# Mutating a minibinder against the phage-derived Gp49-like protein DUF891

The target was the phage-derived Gp49-like protein DUF891 from Kitasatospora.

Target sequence: MATPARRHRWLTGIREELAAGGRLYEIEVEEEVRLWLETLSDAEYAHVLRLAELLAVRGPELTEPYAKRLEHGVLELRPGPYRITYWLPAGRRAAVLLTCFRKRRDNDRPAKERAYRAKAACEAHHHGPGEHDVWSRTAKEAGR

Starting binder: SNEAVDEMLEEFLAIDELILSGKASLDEIYYRIGKIKEKVEGDPELKRLFDMHYEKLMELLEQ

In silico complex, binder last:
Amino acid sequence: MATPARRHRWLTGIREELAAGGRLYEIEVEEEVRLWLETLSDAEYAHVLRLAELLAVRGPELTEPYAKRLEHGVLELRPGPYRITYWLPAGRRAAVLLTCFRKRRDNDRPAKERAYRAKAACEAHHHGPGEHDVWSRTAKEAGR
Amino acid sequence: SNEAVDEMLEEFLAIDELILSGKASLDEIYYRIGKIKEKVEGDPELKRLFDMHYEKLMELLEQ
Repeated sequence: MATPARRHRWLTGIREELAAGGRLYEIEVEEEVRLWLETLSDAEYAHVLRLAELLAVRGPELTEPYAKRLEHGVLELRPGPYRITYWLPAGRRAAVLLTCFRKRRDNDRPAKERAYRAKAACEAHHHGPGEHDVWSRTAKEAGR
Repeated sequence: SNEAVDEMLEEFLAIDELILSGKASLDEIYYRIGKIKEKVEGDPELKRLFDMHYEKLMELLEQ
């Protein structure tokens, strides 16, 4: 089973090439998102990774159909049936992925409220690279 | 340019969705990849990025 090593190669190779070409936003992940990514099939992971790469290229300019603005400075990526909430800290070129949930046809308000709390906690605690895993770079730049 | 990279990524994202749907044939997937390849031909940096994304798809499809 080589899935983790393959995904590591996909992430490292593509993100390094995008960064070298001047693609500017680091993609940082909270623990919830990091663990959730490990639960995805390879096809789902590849799709989410490519959407995150578009986010790294576009930053705040990413819009529908790939991303949507919510409230309180929170946004969401929209890979298939999933939603990944994120925010863009002022003063640095990063997008921090906060929470993830599966979209339902009924009310998603609890999931969105959880994301607003996660953003507030992230902003209050610290949002530098040493506090998050950096999905767009190797693990060494995420600190521990 | 960033605009050209954006367009390529968007086209690959559409292919990802076809794969996830389970409804697309390999012929359709390869046809769409071919269309992307035509668009990037003449831009060495973009072609290099295309090759990396292409290799990722090939690894995925060989499972």

Every structure and outcome here is a computed prediction of the interface, not a laboratory measurement.

## 1. Leucine 13 to glutamine, leucine 60 to isoleucine

The first mutant changed leucine 13 to glutamine in the binder's first helix and leucine 60 to isoleucine in its third. Leu13 had rested against target Arg50, Leu51 and Tyr66, and Leu60 against target Asp42 and Ala43.

Predicted binding was greatly reduced, and the starting design remained the baseline. The binder could not be placed reliably. A polar amide may have suited the greasy surface under position 13 poorly, but this mutant could not separate the two mutations.

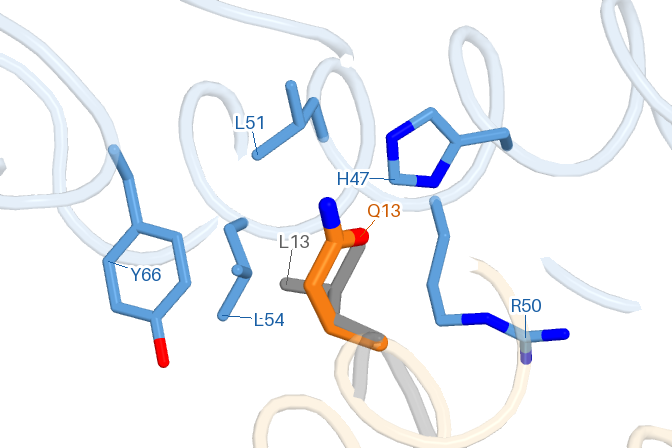
Leucine 13 to glutamine near target Arg50, Leu51 and Tyr66, with the old side chain gray, the new one orange and target residues blue. Each close-up shows one of several predicted models, with close polar atoms joined by dashes; the text goes by what most predictions agree on, which may be fewer bonds.

## 2. Glutamine 63 to arginine

The binder's terminal glutamine 63, which touched target Arg6 and hydrogen-bonded to Asp42, became arginine.

Predicted binding was essentially unchanged, so the baseline stood. Arginine found no lasting partner, suggesting that the glutamine's contacts had contributed little.

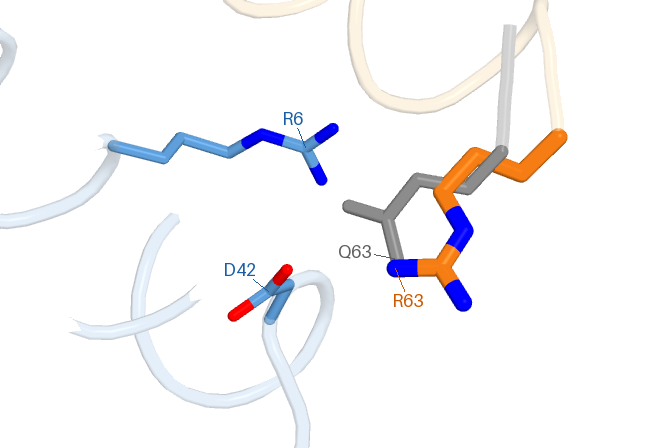
Glutamine 63 to arginine, with target Arg6 and Asp42.

## 3. Leucine 20 to methionine

In the binder's first helix, leucine 20 was changed to methionine. It had lain across target Ala43, Glu44 and His47.

Predicted affinity was lower, and leucine was retained. Methionine reached only target His47. Although also hydrophobic, its unbranched, flexible chain probably covered this stretch of helix less well.

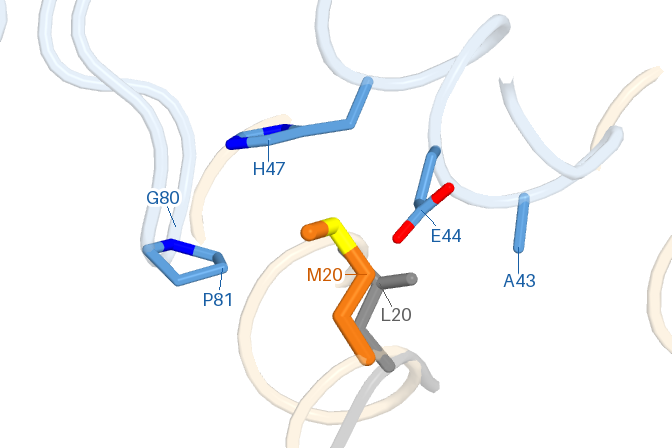
Leucine 20 to methionine, with target Ala43, Glu44 and His47.

## 4. Leucine 60 to isoleucine

Binder leucine 60, which sat on target Asp42 and Ala43, was now changed to isoleucine alone.

The mutation was computed to be favorable, and this mutant became the baseline. Isoleucine kept target Ala43 and met Trp10 in place of Asp42, so branching nearer the backbone may have improved the hydrophobic fit. The result also pointed to glutamine 13 as the first mutant's likely problem.

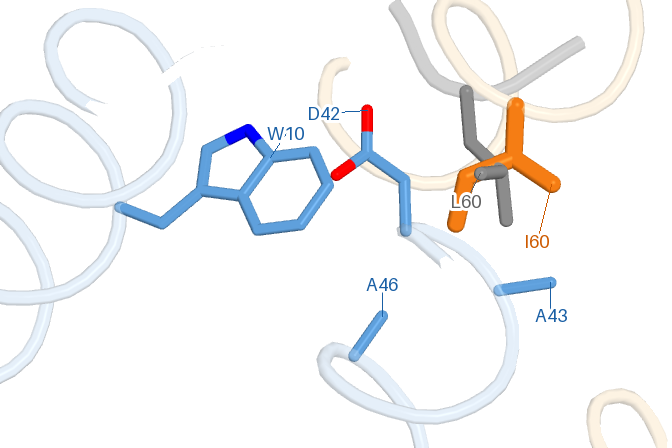
Leucine 60 to isoleucine, with target Trp10, Asp42 and Ala43.

## 5. Asparagine 2 to leucine, aspartate 6 to lysine

Early in the binder's first helix, asparagine 2 became leucine and aspartate 6 became lysine. Asn2 had only grazed target Gly21 and Val57, while Asp6 had formed a salt bridge with target Arg58.

Predicted binding improved, and both mutations joined the baseline. Leu2 settled on target Val57. Lys6 lay along target Val57 and Arg58 and paired with Glu61. The added nonpolar contact and new salt bridge may have outweighed the like charge of nearby Arg58, though neither mutation could be credited separately.

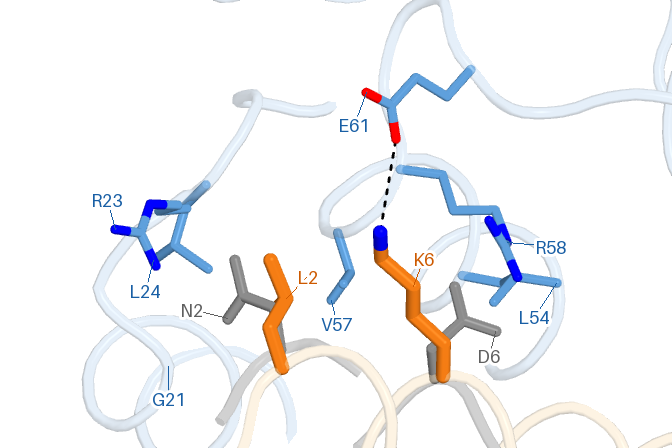
Aspartate 6 to lysine and asparagine 2 to leucine, with target Val57, Arg58 and Glu61.

## 6. Leucine 49 to glutamine

Leucine 49, which leaned on target Glu17 from the binder's third helix, was changed to glutamine.

The mutant was about level by the score and was not adopted. Glutamine touched target Leu18 instead, suggesting that this position did not depend on a hydrophobic side chain.

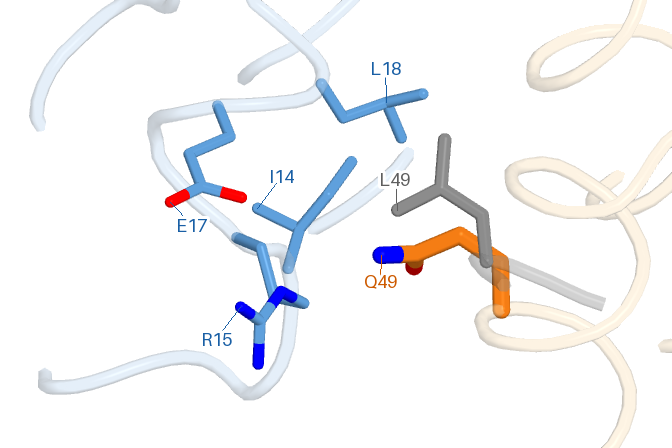
Leucine 49 to glutamine, with target Glu17 and Leu18.

## 7. Aspartate 16 to arginine

Aspartate 16, in the binder's first helix, became arginine. It had touched and hydrogen-bonded to target His47 and made a salt bridge with Arg50.

The predicted loss was large, and aspartate stayed. No dependable binding arrangement emerged. Reversing the charge presumably turned attraction to target Arg50 into repulsion, while crowding a site suited to a short acid.

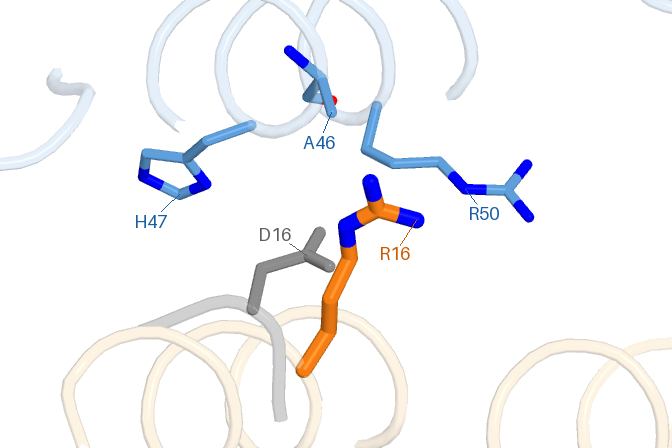
Aspartate 16 to arginine, with target His47 and Arg50.

## 8. Glutamate 45 to phenylalanine

Glutamate 45, in the binder's third helix, only brushed target Ala20 before being changed to phenylalanine.

Predicted affinity hardly moved, and the baseline was kept. The ring lay against target Glu17 and Leu18, while binder His53 lost its hydrogen bond to target Glu53. Extra packing at this edge apparently brought no net benefit.

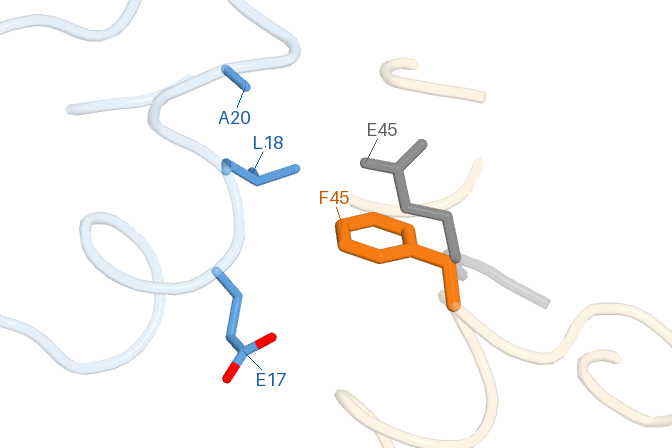
Glutamate 45 to phenylalanine, with target Glu17, Leu18 and Ala20.

## 9. Arginine 48 to histidine, isoleucine 60 to lysine

This mutant changed arginine 48 to histidine and isoleucine 60 to lysine, both in the binder's third helix. In the baseline, Arg48 skimmed target Ala20, and Ile60 contacted target Trp10, Asp42 and Ala43.

The pair was computed to be strongly unfavorable and was dropped. His48 hydrogen-bonded to target Glu17. Lys60 formed a salt bridge with target Asp42 but left Trp10 and Ala43, and binder Leu20 lost target Glu44. The new polar bonds may not have repaid the lost packing, although either mutation could have been responsible.

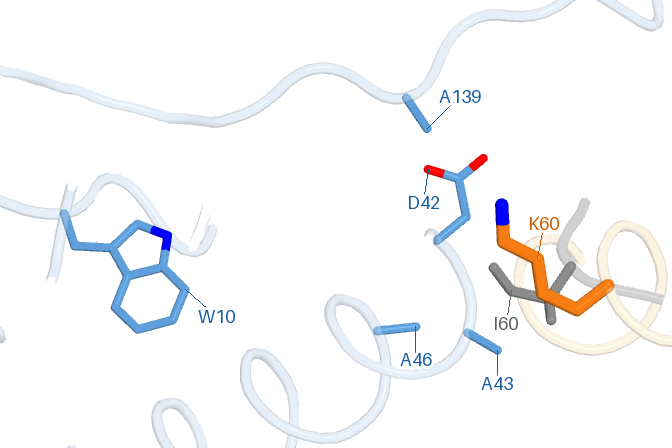
Isoleucine 60 to lysine, with target Trp10, Asp42 and Ala43.

## 10. Lysine 56 to leucine

Lysine 56, in the binder's third helix, was changed to leucine. It had rested on target Trp10 and paired with Glu53.

Predicted binding was much the same, so lysine remained. Leucine touched target Trp10 and Ala46, and binder Arg48, Leu49 and Met52 gained contacts with target Glu17, Leu18 and Ile14, respectively. That packing may simply have offset the missing salt bridge.

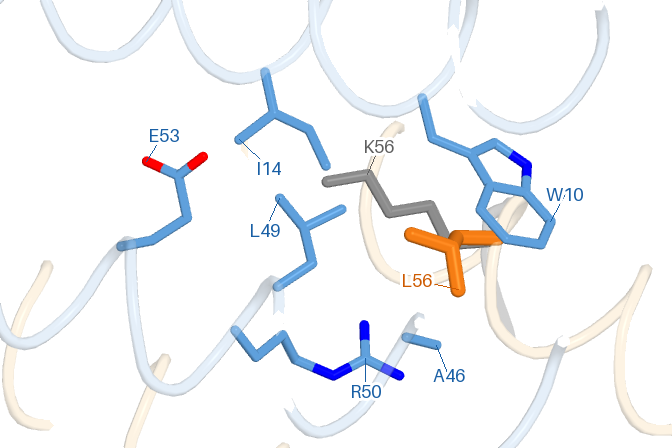
Lysine 56 to leucine, with target Trp10, Ala46 and Glu53.

## 11. Leucine 13 to asparagine

Binder leucine 13, by now nestled among target Arg50, Leu51, Leu54 and Tyr66, became asparagine.

Predicted affinity was far lower, and the baseline held. Asparagine hydrogen-bonded to target His47 but, of the leucine's partners, kept only Tyr66. Despite contacts gained elsewhere, a short amide seemed unable to replace the hydrophobic filling, consistent with the earlier glutamine.

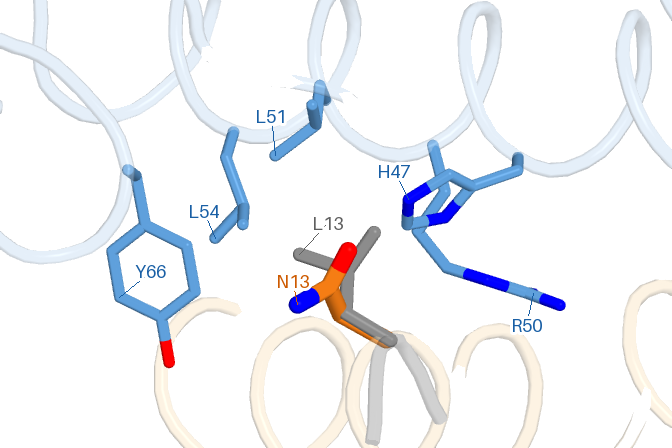
Leucine 13 to asparagine, with target His47, Arg50, Leu51, Leu54 and Tyr66.

## 12. Leucine 13 to tyrosine

The same binder leucine, with the same target neighbors, was changed to tyrosine.

This mutant was inferior by the score, though less severely than with asparagine, and was set aside. Tyrosine kept target Arg50, Leu51 and Tyr66 and both touched and hydrogen-bonded to His47, but lost Leu54. The ring probably supplied some of the needed nonpolar surface in a less suitable shape.

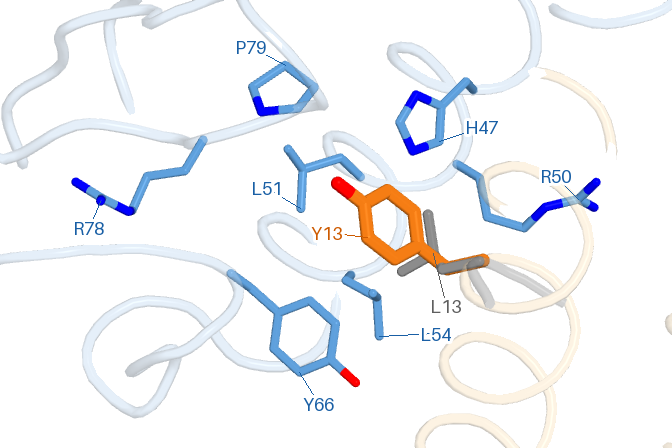
Leucine 13 to tyrosine, with target His47, Arg50, Leu51, Leu54 and Tyr66.

## 13. Leucine 20 to lysine

Binder leucine 20, still spanning target Ala43, Glu44 and His47, became lysine.

Predicted binding was sharply reduced, and leucine again stayed. Lysine abandoned those partners and merely grazed target Gly80, forming no salt bridge with Glu44. Binder Leu13 also slipped off target Leu54. Together with methionine, this suggested a preference for a compact, branched hydrophobe, with charge an added liability.

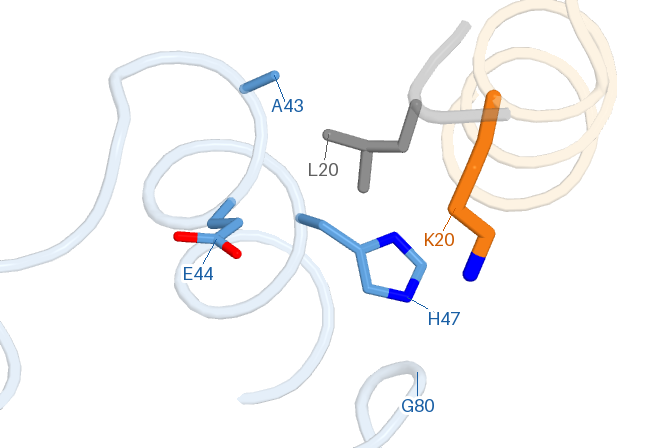
Leucine 20 to lysine, with target Ala43, Glu44, His47 and Gly80.

## 14. Leucine 9 to phenylalanine, glutamate 10 to threonine

In the binder's first helix, leucine 9 became phenylalanine and glutamate 10 became threonine. Leu9 had contacted target Glu53 and Leu54, while Glu10 had touched target Leu54 and Tyr66 and paired with Arg58.

The result was a predicted loss, and neither mutation was kept. Phenylalanine added target Ile14 and Arg50 to the leucine's contacts, but threonine retained only Tyr66. The missing salt bridge was a plausible cause, though the ring's bulk could also have contributed.

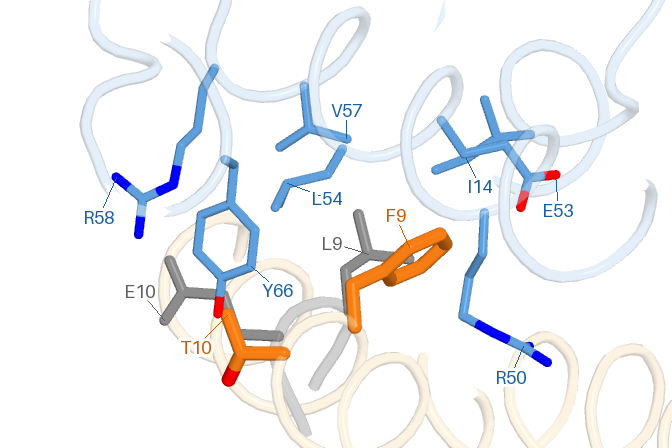
Leucine 9 to phenylalanine and glutamate 10 to threonine, with target Ile14, Arg50, Glu53, Leu54, Arg58 and Tyr66.

## 15. Leucine 9 to arginine

Binder leucine 9, lying on target Glu53 and Leu54, was changed to arginine.

The mutation was computed to be highly unfavorable, leaving the baseline in place. Arginine kept those contacts, added target Arg50 and formed a salt bridge with Glu53, whose hydrogen bond to binder His53 disappeared. The contacts alone did not explain so large a drop. Confining a bulky charged group between target Leu54 and Arg50 may have been costly.

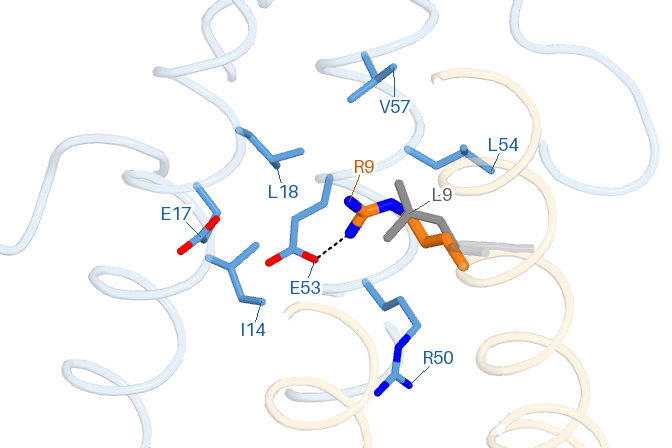
Leucine 9 to arginine, with target Arg50, Glu53 and Leu54.

## 16. Histidine 53 to tyrosine

Histidine 53, in the binder's third helix, became tyrosine. It had touched target Glu17 and Arg50 and hydrogen-bonded to both, as well as to target Glu53.

Predicted affinity was higher, making this mutant the baseline. Tyrosine lay against target Arg50 and Glu53 and kept only the hydrogen bond to Glu53, while binder Leu9 gained contact with Arg50. The larger ring's packing may have been worth more than the hydrogen bonds surrendered.

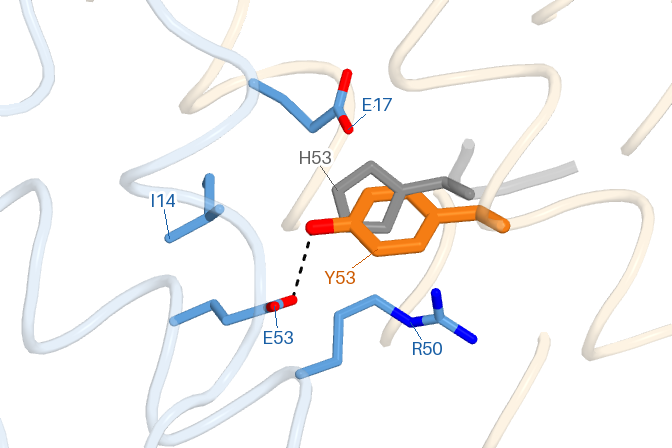
Histidine 53 to tyrosine, with target Glu17, Arg50 and Glu53.

## What the predictions favored

The best design carried asparagine 2 to leucine, aspartate 6 to lysine, histidine 53 to tyrosine and leucine 60 to isoleucine. Its predicted binding was far better than the starting design's, and its interface was modelled with confidence.

Final binder: SLEAVKEMLEEFLAIDELILSGKASLDEIYYRIGKIKEKVEGDPELKRLFDMYYEKLMEILEQ

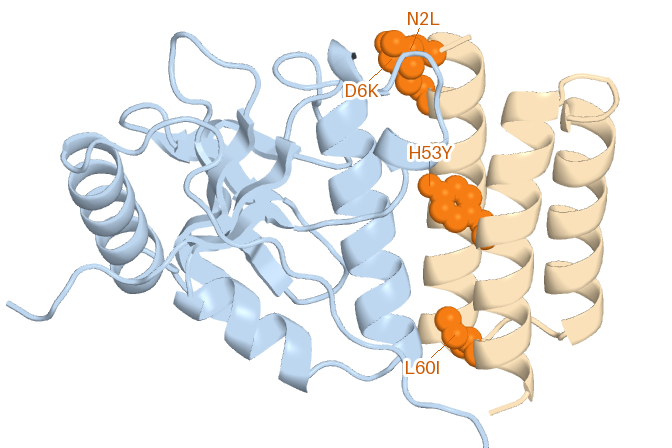
The final complex, with the target pale blue, the binder pale orange and side chains that differ from the start as orange spheres.

The predictions favored a row of binder leucines, at 9, 13 and 20, along the target helix bearing Ala43, His47, Arg50, Leu51 and Leu54. Beside them they favored Asp16 paired with target Arg50 and, less certainly, Glu10 paired with target Arg58. Binder Leu2 and Lys6 helped as a pair, though only Lys6, bridging to target Glu61, held its contacts in the final model.

In the binder's third helix, the preference was for tyrosine at 53, against target Arg50 and Glu53, and isoleucine at 60, over target Asp42 and Ala43. Binder positions 45, 49, 56 and 63 tolerated the mutations tried without benefiting.

The predictions argued against reversing the charge at binder position 16 and against polar or charged replacements for the central leucines, even those offering a new hydrogen bond or salt bridge. Tyrosine at 13 and methionine at 20 also fell short, so shape appeared to matter alongside hydrophobicity.